Editing a minibinder against Chromobox protein like protein 1

The target was Chromobox protein like protein 1 from Cyphomyrmex costatus.

Target sequence: MKDDNTIQGFKRELEADKILGSADDNGNLMYLMQWKGTDIVDMVPASEANVKCPQIVIRFYEKRITWKRVKIRP

Starting binder: GSSEEKYYLVLTYPQIDKNGKEREIVIRSKKAVPASELKTRRDRAKAIAKDLIEQLIRSGISKSIAKRIVEILLQ

Structure prediction before any mutation:
Amino acid sequence: MKDDNTIQGFKRELEADKILGSADDNGNLMYLMQWKGTDIVDMVPASEANVKCPQIVIRFYEKRITWKRVKIRP
Amino acid sequence: GSSEEKYYLVLTYPQIDKNGKEREIVIRSKKAVPASELKTRRDRAKAIAKDLIEQLIRSGISKSIAKRIVEILLQ
Repeated sequence: MKDDNTIQGFKRELEADKILGSADDNGNLMYLMQWKGTDIVDMVPASEANVKCPQIVIRFYEKRITWKRVKIRP
Repeated sequence: GSSEEKYYLVLTYPQIDKNGKEREIVIRSKKAVPASELKTRRDRAKAIAKDLIEQLIRSGISKSIAKRIVEILLQ
């Protein structure tokens, strides 16, 4: 039985562990958040994550920023 | 130009759209910097920090988070 009234996201009052990816919800950025001590993954609003666990959000992006060489057109 | 290499920052992350399809999101700094300006971490971050902040904000990242990401790169 699927029911959206269950406790999810930051309502779990669990410590955020890491973001696994993102999703687009009608133009609203969402994160796939994994919580410490579990394998549970929730969709949470980016606006909420930015406030409640900014260090997790920063780490997600920091790990994924790389330098790339400019390719000169032949 | 073949002897002077330039670099830009790229952020790549997965995003699932409303149809459940996974896409790769690519955000790039608009400016590139010569390799000679990448001697220190501070020089790299300074050279493209404002540009990267702008692109992060356009992708939906808050300004405060974008600034903190750049600060970490400066350390």

Every structure and binding outcome described here was predicted by computation, and none was measured.

Trial 1 made two edits in the binder's first strand, Y to E at position 7 and V to Y at position 10. Y7 lay against target W67 and R69, while V10 made a backbone hydrogen bond with target T66 and touched K68. Predicted affinity decreased, and the starting design remained the incumbent. The variant could not be placed reliably on the target. A carboxylate may have been poor cover for the tryptophan, or tyrosine too bulky at position 10, but the two effects could not be separated.

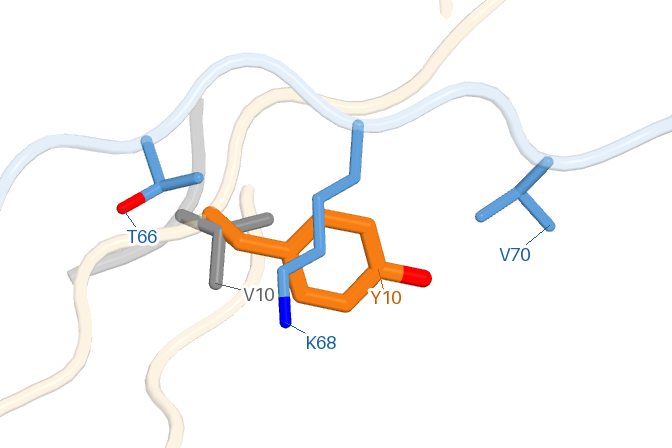
V to Y at binder position 10 with target T66, K68 and V70, showing the old side chain in gray, the new one in orange and the target residues in blue. The close-ups each come from a single predicted structure, whose polar contacts are dashed; the text follows the consensus of the predictions, so the two can differ.

Trial 2 changed Y to L at position 7, replacing the ring that rested on target W67 and R69. Computed binding was essentially unchanged, so the edit was not kept. Leucine reached the same two residues, and farther along the strand binder Q15 gained a hydrogen bond to target S22. Apparently this contact did not require an aromatic ring.

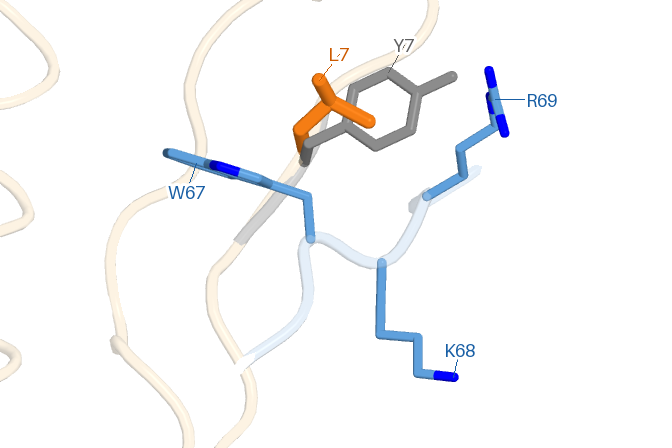
Y to L at binder position 7, with target W67, K68 and R69.

Trial 3 changed L to R at position 9, where the first strand met target I65 and W67. The predicted effect was negative, and the incumbent stood. No dependable model of the complex emerged. The likely problem was the cost of pulling a charged group out of water and setting it between two hydrophobic side chains.

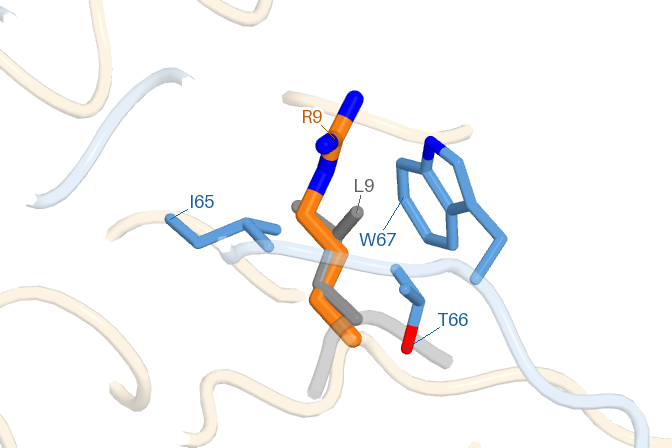
L to R at binder position 9, beside target I65, T66 and W67.

Trial 4 changed K to Y at position 6, early in the same strand. The lysine's only contact had been a main-chain hydrogen bond with target V70. Computed binding went up, and this design became the incumbent. Tyrosine preserved that bond and added a contact with target I72, and the hydrogen bond from binder Q15 to target S22 appeared again. Since that bond had brought no clear benefit in trial 2, the ring's cover of the nonpolar isoleucine was the likelier source of the gain.

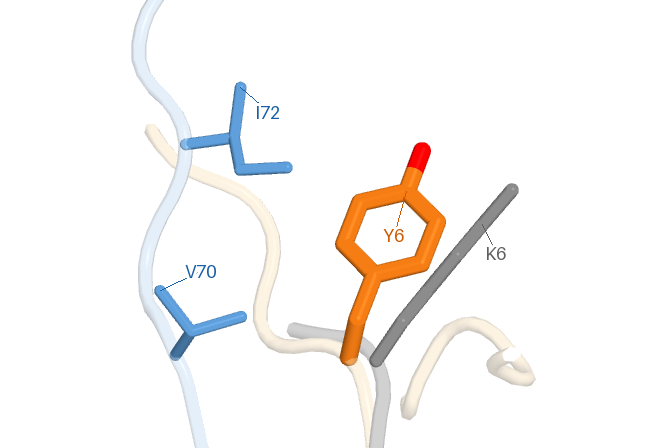
K to Y at binder position 6, with target V70 and I72.

Trial 5 combined V to A at position 10, A to L at position 45 and I to M at position 65. Binder V10 paired with target T66 and touched K68, and A45 in the binder's first helix met target W67. I65 in its second helix sat among target N50, P54, V57, I58 and Y61. Predicted affinity decreased sharply, and the edits were dropped. With no trustworthy arrangement to inspect, lost strand packing, crowding at the tryptophan and a poorer fit between helices all remained plausible.

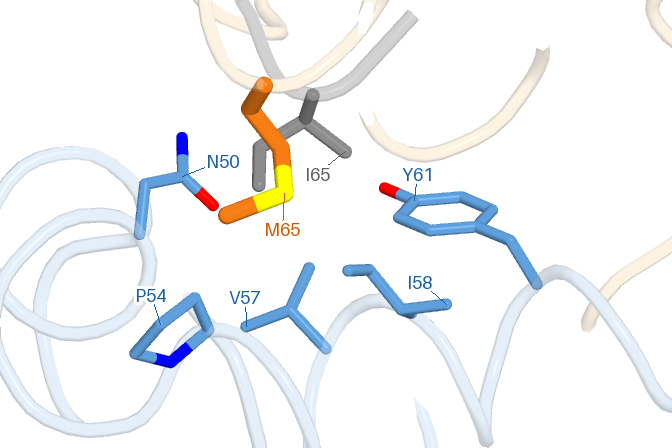
I to M at binder position 65, among target N50, P54, V57, I58 and Y61.

Trial 6 changed Q to R at position 15, in the first strand. The glutamine touched target S22 and A23 and hydrogen bonded to the serine. The edit was expected to reduce affinity and was discarded. Arginine still reached A23 and formed a salt bridge with target D24, but it gave up both interactions with S22. The ion pair, perhaps weakened by water, seemed worth less than the glutamine's close polar fit.

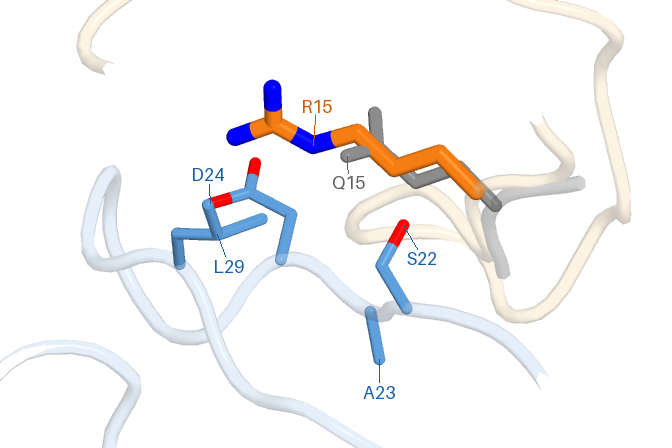
Q to R at binder position 15, with target S22, A23, D24 and L29.

Trial 7 paired Y to W at position 7 with L to V at position 11. Y7 covered target W67 and R69, and L11, on the same face of the strand, nestled against target Y61, R64 and I65. Computed binding went down steeply, leaving the incumbent in place. The binder's position became uncertain. Valine may have been too short to fill the leucine's site, although the larger ring at position 7 could also have interfered.

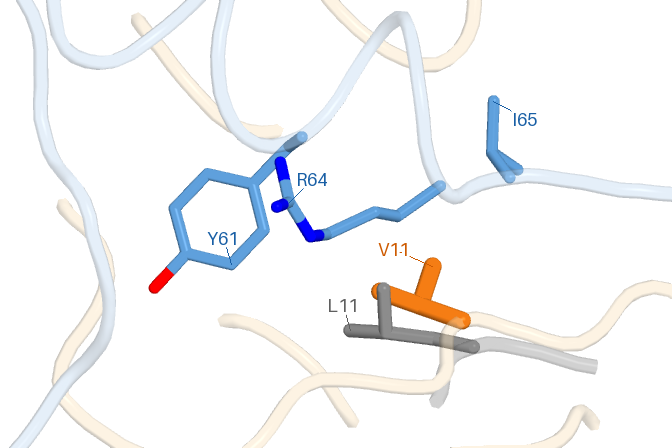
L to V at binder position 11, with target Y61, R64 and I65.

Trial 8 introduced K to S at position 18, R to K at position 41 and I to L at position 69. In the binder, loop residue K18 had no persistent partner, R41 in the first helix grazed target W67, and I69 in the second helix touched target Y61. The predicted effect was positive, and all three edits entered the incumbent. S18 now brushed target D24, K41 stayed marginal, and L69 spread across target I58, Y61 and E62. Leucine's broader contact, with its general preference for helices, offered the simplest explanation, though no variant tested it alone.

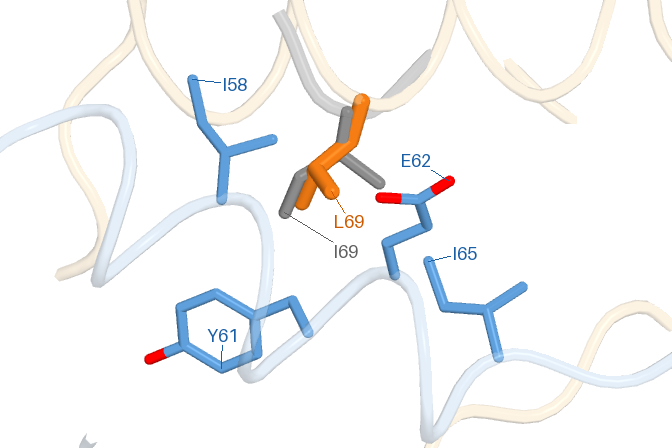
I to L at binder position 69, with target I58, Y61, E62 and I65.

Trial 9 made three strand edits: Y to H at position 7, L to Y at position 11 and T to A at position 12. Y7 contacted target W67 and R69, L11 contacted target Y61, R64 and I65, and T12 bonded to the backbone of target R64. A large decrease in predicted affinity followed, and nothing was retained. The complex was too uncertain to interpret. Alanine could in principle make the same backbone bond, so overfilling at position 11 or added polarity at position 7 seemed likelier causes, though alanine also favors strands less than threonine does.

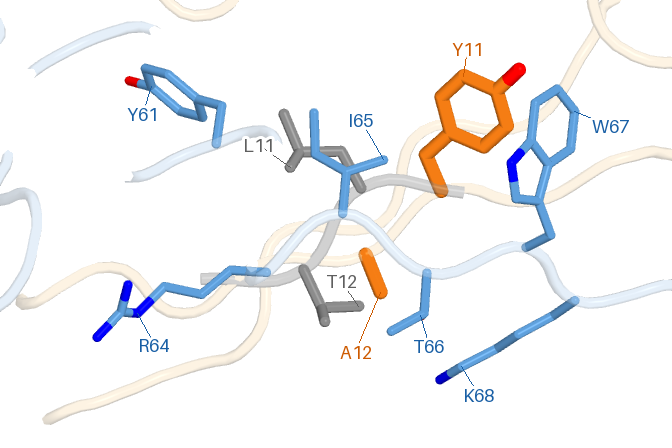
L to Y at binder position 11 and T to A at position 12, with target Y61 and R64 through K68.

Trial 10 changed S to F at position 59 and L to F at position 73. S59, in the binder's first helix, only skimmed target L29, while L73, in the second, leaned on target I65. The predicted effect was strongly negative, and the incumbent held. F59 found no lasting partner, whereas F73 reached target I65, T66 and W67. Those wider contacts did not explain the loss. Either ring might have strained the way the binder's helices sat.

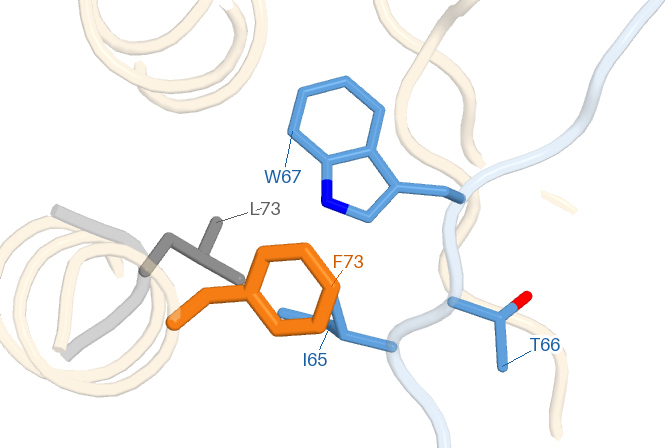
L to F at binder position 73, beside target I65, T66 and W67.

Trial 11 brought back Y to E at position 7, this time with I to F at position 61. The tyrosine lay over target W67 and R69, and the isoleucine reached from a binder loop to target Y61. The pair was expected to reduce affinity greatly and was set aside. As in trial 1, no convincing bound arrangement was found. The repetition cast suspicion on glutamate, despite the nearby target arginine, but each time a second edit had accompanied it.

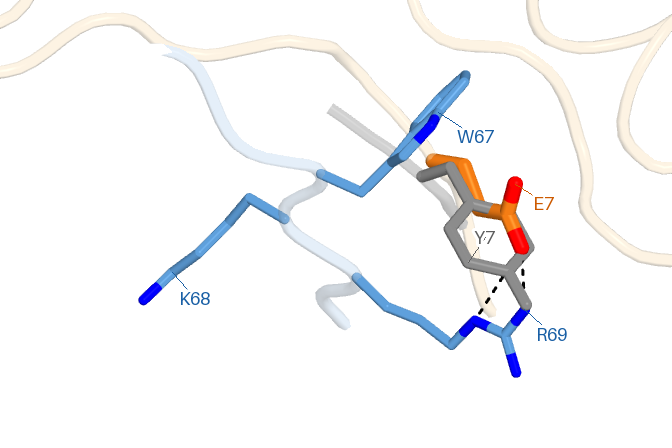
Y to E at binder position 7, with target W67, K68 and R69.

Trial 12 changed Y to M at position 13. This first-strand tyrosine bridged two parts of the target, S22 on a strand and F60 and Y61 on a helix. Computed binding went down, so tyrosine stayed. Methionine held on to F60 alone, suggesting that a broad, rigid ring spanned this site better than a slender, flexible chain.

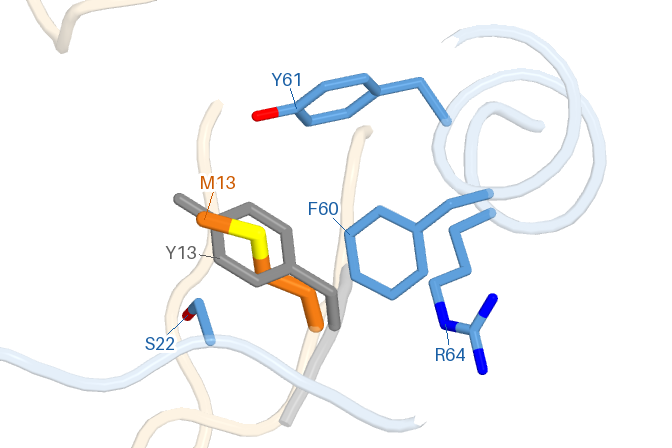
Y to M at binder position 13, with target S22, F60, Y61 and R64.

Trial 13 combined Y to F at position 6, L to E at position 11 and I to V at position 72. Y6 paired with target V70 and touched target I72, L11 sat against target Y61, R64 and I65, and the binder's own I72, in the second helix, met target E62. Predicted affinity fell far below that of the incumbent, which was kept. The prediction did not settle on a clear complex. Putting a charge into the largely nonpolar site at position 11 was the most drastic change chemically and the leading suspect, but it was not isolated.

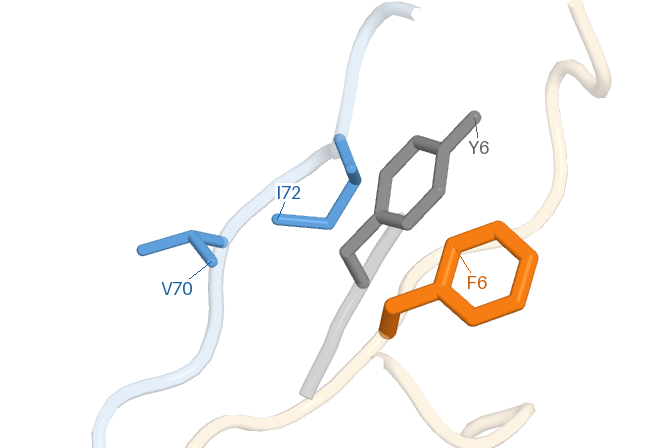
Y to F at binder position 6, with target V70 and I72.

Trial 14 changed Y to M at position 6 and G to E at position 60. Y6 had its backbone bond to target V70 and its contact with target I72, and G60, in a binder loop, was just within reach of target L29. The predicted effect was about neutral, and neither edit was adopted. Methionine preserved both interactions, E60 settled against target L29, and binder L38 picked up target W67. Position 6 seemed able to use a nonpolar side chain without a ring, unless the two edits had offset each other.

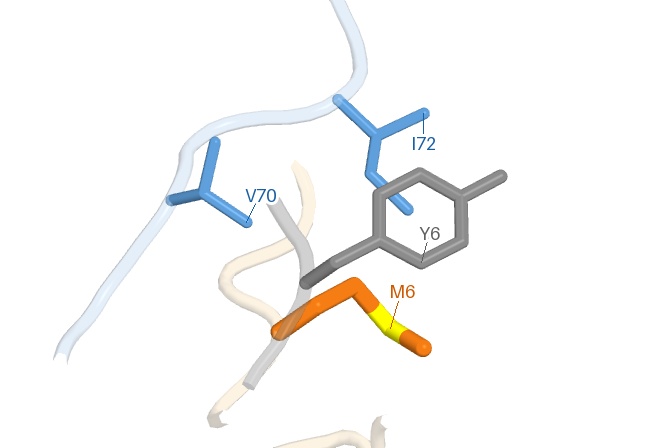
Y to M at binder position 6, with target V70 and I72.

Trial 15 changed I to Y at position 72, where the binder's second helix touched target E62. Predicted affinity stayed roughly level, and the incumbent kept its isoleucine. Tyrosine met the same glutamate, and binder R68 gained a contact with target P54. There was probably room here for a larger residue but little for it to gain.

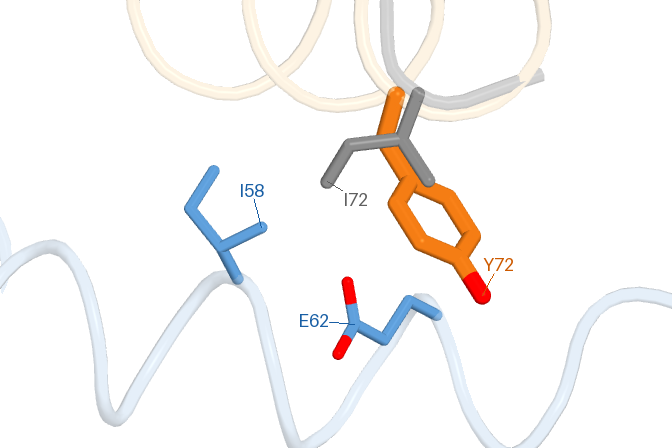
I to Y at binder position 72, with target I58 and E62.

Trial 16 made three edits along the first strand, L to F at position 9, Y to N at position 13 and Q to L at position 15. L9 touched target I65 and W67, Y13 spanned target S22, F60 and Y61, and Q15 lay by target A23 and hydrogen bonded to S22. Computed binding went down by a wide margin, and the set was rejected. No reliable contacts could be read. Losing the ring at position 13 and the amide at position 15 echoed trials 12 and 6, so those costs may have added up, while the phenylalanine's part remained unknown.

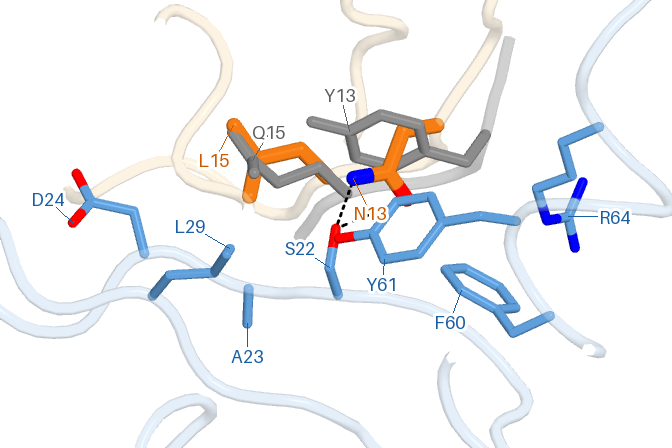
Q to L at binder position 15 and Y to N at position 13, with target S22, A23, D24, L29, F60, Y61 and R64.

Trial 17 repeated Y to L at position 7, again replacing the ring on target W67 and R69, now in a binder carrying the edits from trials 4 and 8. Predicted affinity increased, and the variant became the incumbent. Leucine kept both partners, while binder A45 lost its contact with target W67. The contacts did not account for the gain, or for the difference from the neutral result in trial 2. The intervening edits may have subtly altered what fitted best around the tryptophan.

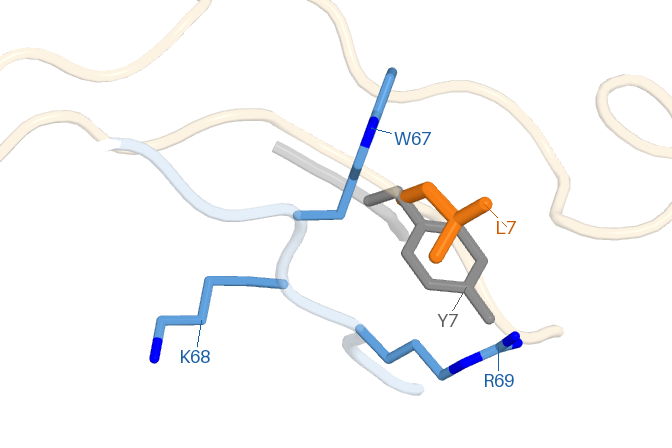
Y to L at binder position 7, beside target W67, K68 and R69.

Trial 18 shortened two side chains, with I to V at position 16 and I to V at position 61. I16, in the binder's first strand, made backbone bonds with target S22 and D24 and touched A23, while loop residue I61 met target Y61. The predicted effect was negative, and both isoleucines stayed. V16 retained the backbone bonds but no longer reached A23. V61 still touched target Y61, which gained binder L56 as a neighbor but lost binder Y13 and I65. Packing appeared to have loosened at both sites, and neither edit could be blamed alone.

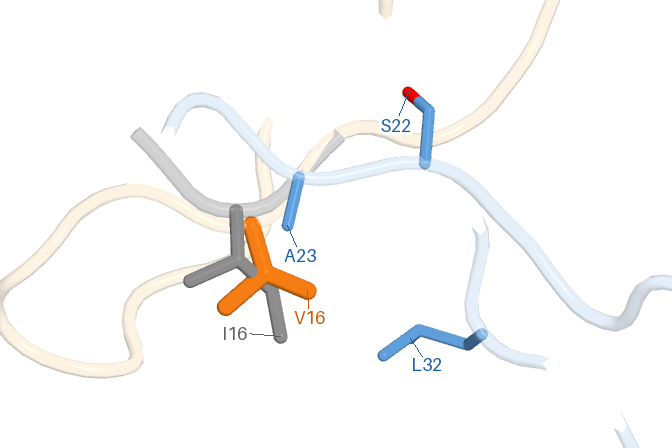
I to V at binder position 16, with target S22, A23 and L32.

Trial 19 changed L to M at position 7 and L to F at position 52. L7 rested on target W67 and R69, and L52, in the binder's first helix, made no consistent contact with the target. Together the edits were expected to enhance affinity, and both were carried forward. Methionine kept the same partners, while phenylalanine extended to target I65. That added hydrophobic contact was a plausible cause, although a better fit of methionine could have contributed.

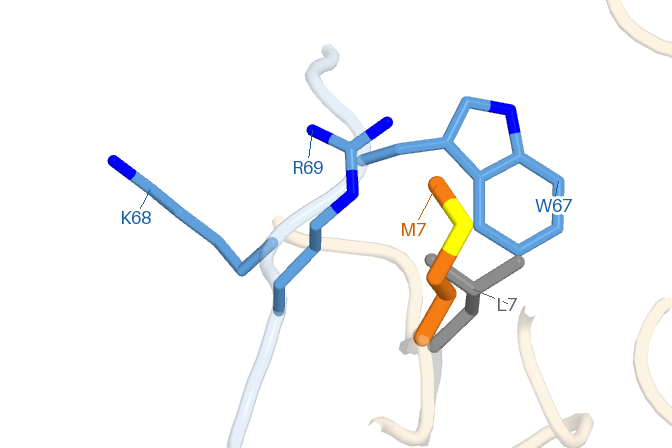
L to M at binder position 7, with target W67, K68 and R69.

The design from trial 19 was the best overall, with a confidently modelled interface and predicted binding far better than at the start. It differed from the starting binder by Y6, M7, S18, K41, F52 and L69.

Final binder: GSSEEYMYLVLTYPQIDSNGKEREIVIRSKKAVPASELKTKRDRAKAIAKDFIEQLIRSGISKSIAKRLVEILLQ

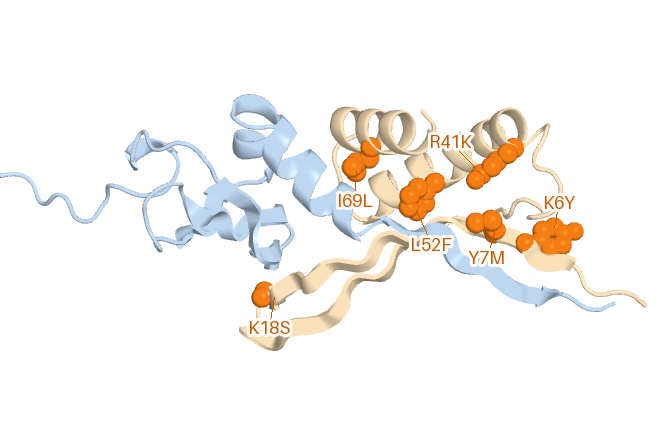
The whole final complex, with the target in pale blue, the binder in pale orange and the side chains that differ from the start as orange spheres.

The predictions favored a binder built around one long strand that paired with two stretches of the target. Binder positions 4, 6, 8, 10 and 12 made backbone hydrogen bonds with target I72, V70, K68, T66 and R64, respectively, and positions 14 and 16, with loop position 18, continued the pairing along target S22 and D24. On that strand, the preferred side chains were a sizable, largely nonpolar residue at position 6 for target I72, leucine or methionine at position 7 for target W67 and R69, and leucines at positions 9 and 11 for the patch formed by target Y61, I65 and W67. Farther along, the models favored tyrosine at position 13 to bridge target S22, F60 and Y61, glutamine at position 15 to hydrogen bond with target S22, and probably isoleucine at position 16 to reach target A23.

Around the strand, the best-predicted design supplied hydrophobic support from binder I48, F52, I61, I65, L69 and L73, chiefly over target I58, Y61, I65 and W67. Binder position 72 tolerated a larger residue, and position 60 appeared to as well. The predictions argued against arginine at position 9, losing the ring at position 13 and trading the hydrogen bond at position 15 for a salt bridge. Less directly, because those edits came in groups, they also argued against glutamate at positions 7 and 11, resizing the leucine at position 11, trimming positions 16 and 61 together, and placing phenylalanines at both 59 and 73. What they favored most was added nonpolar contact that left the backbone pairing and the existing close fits intact.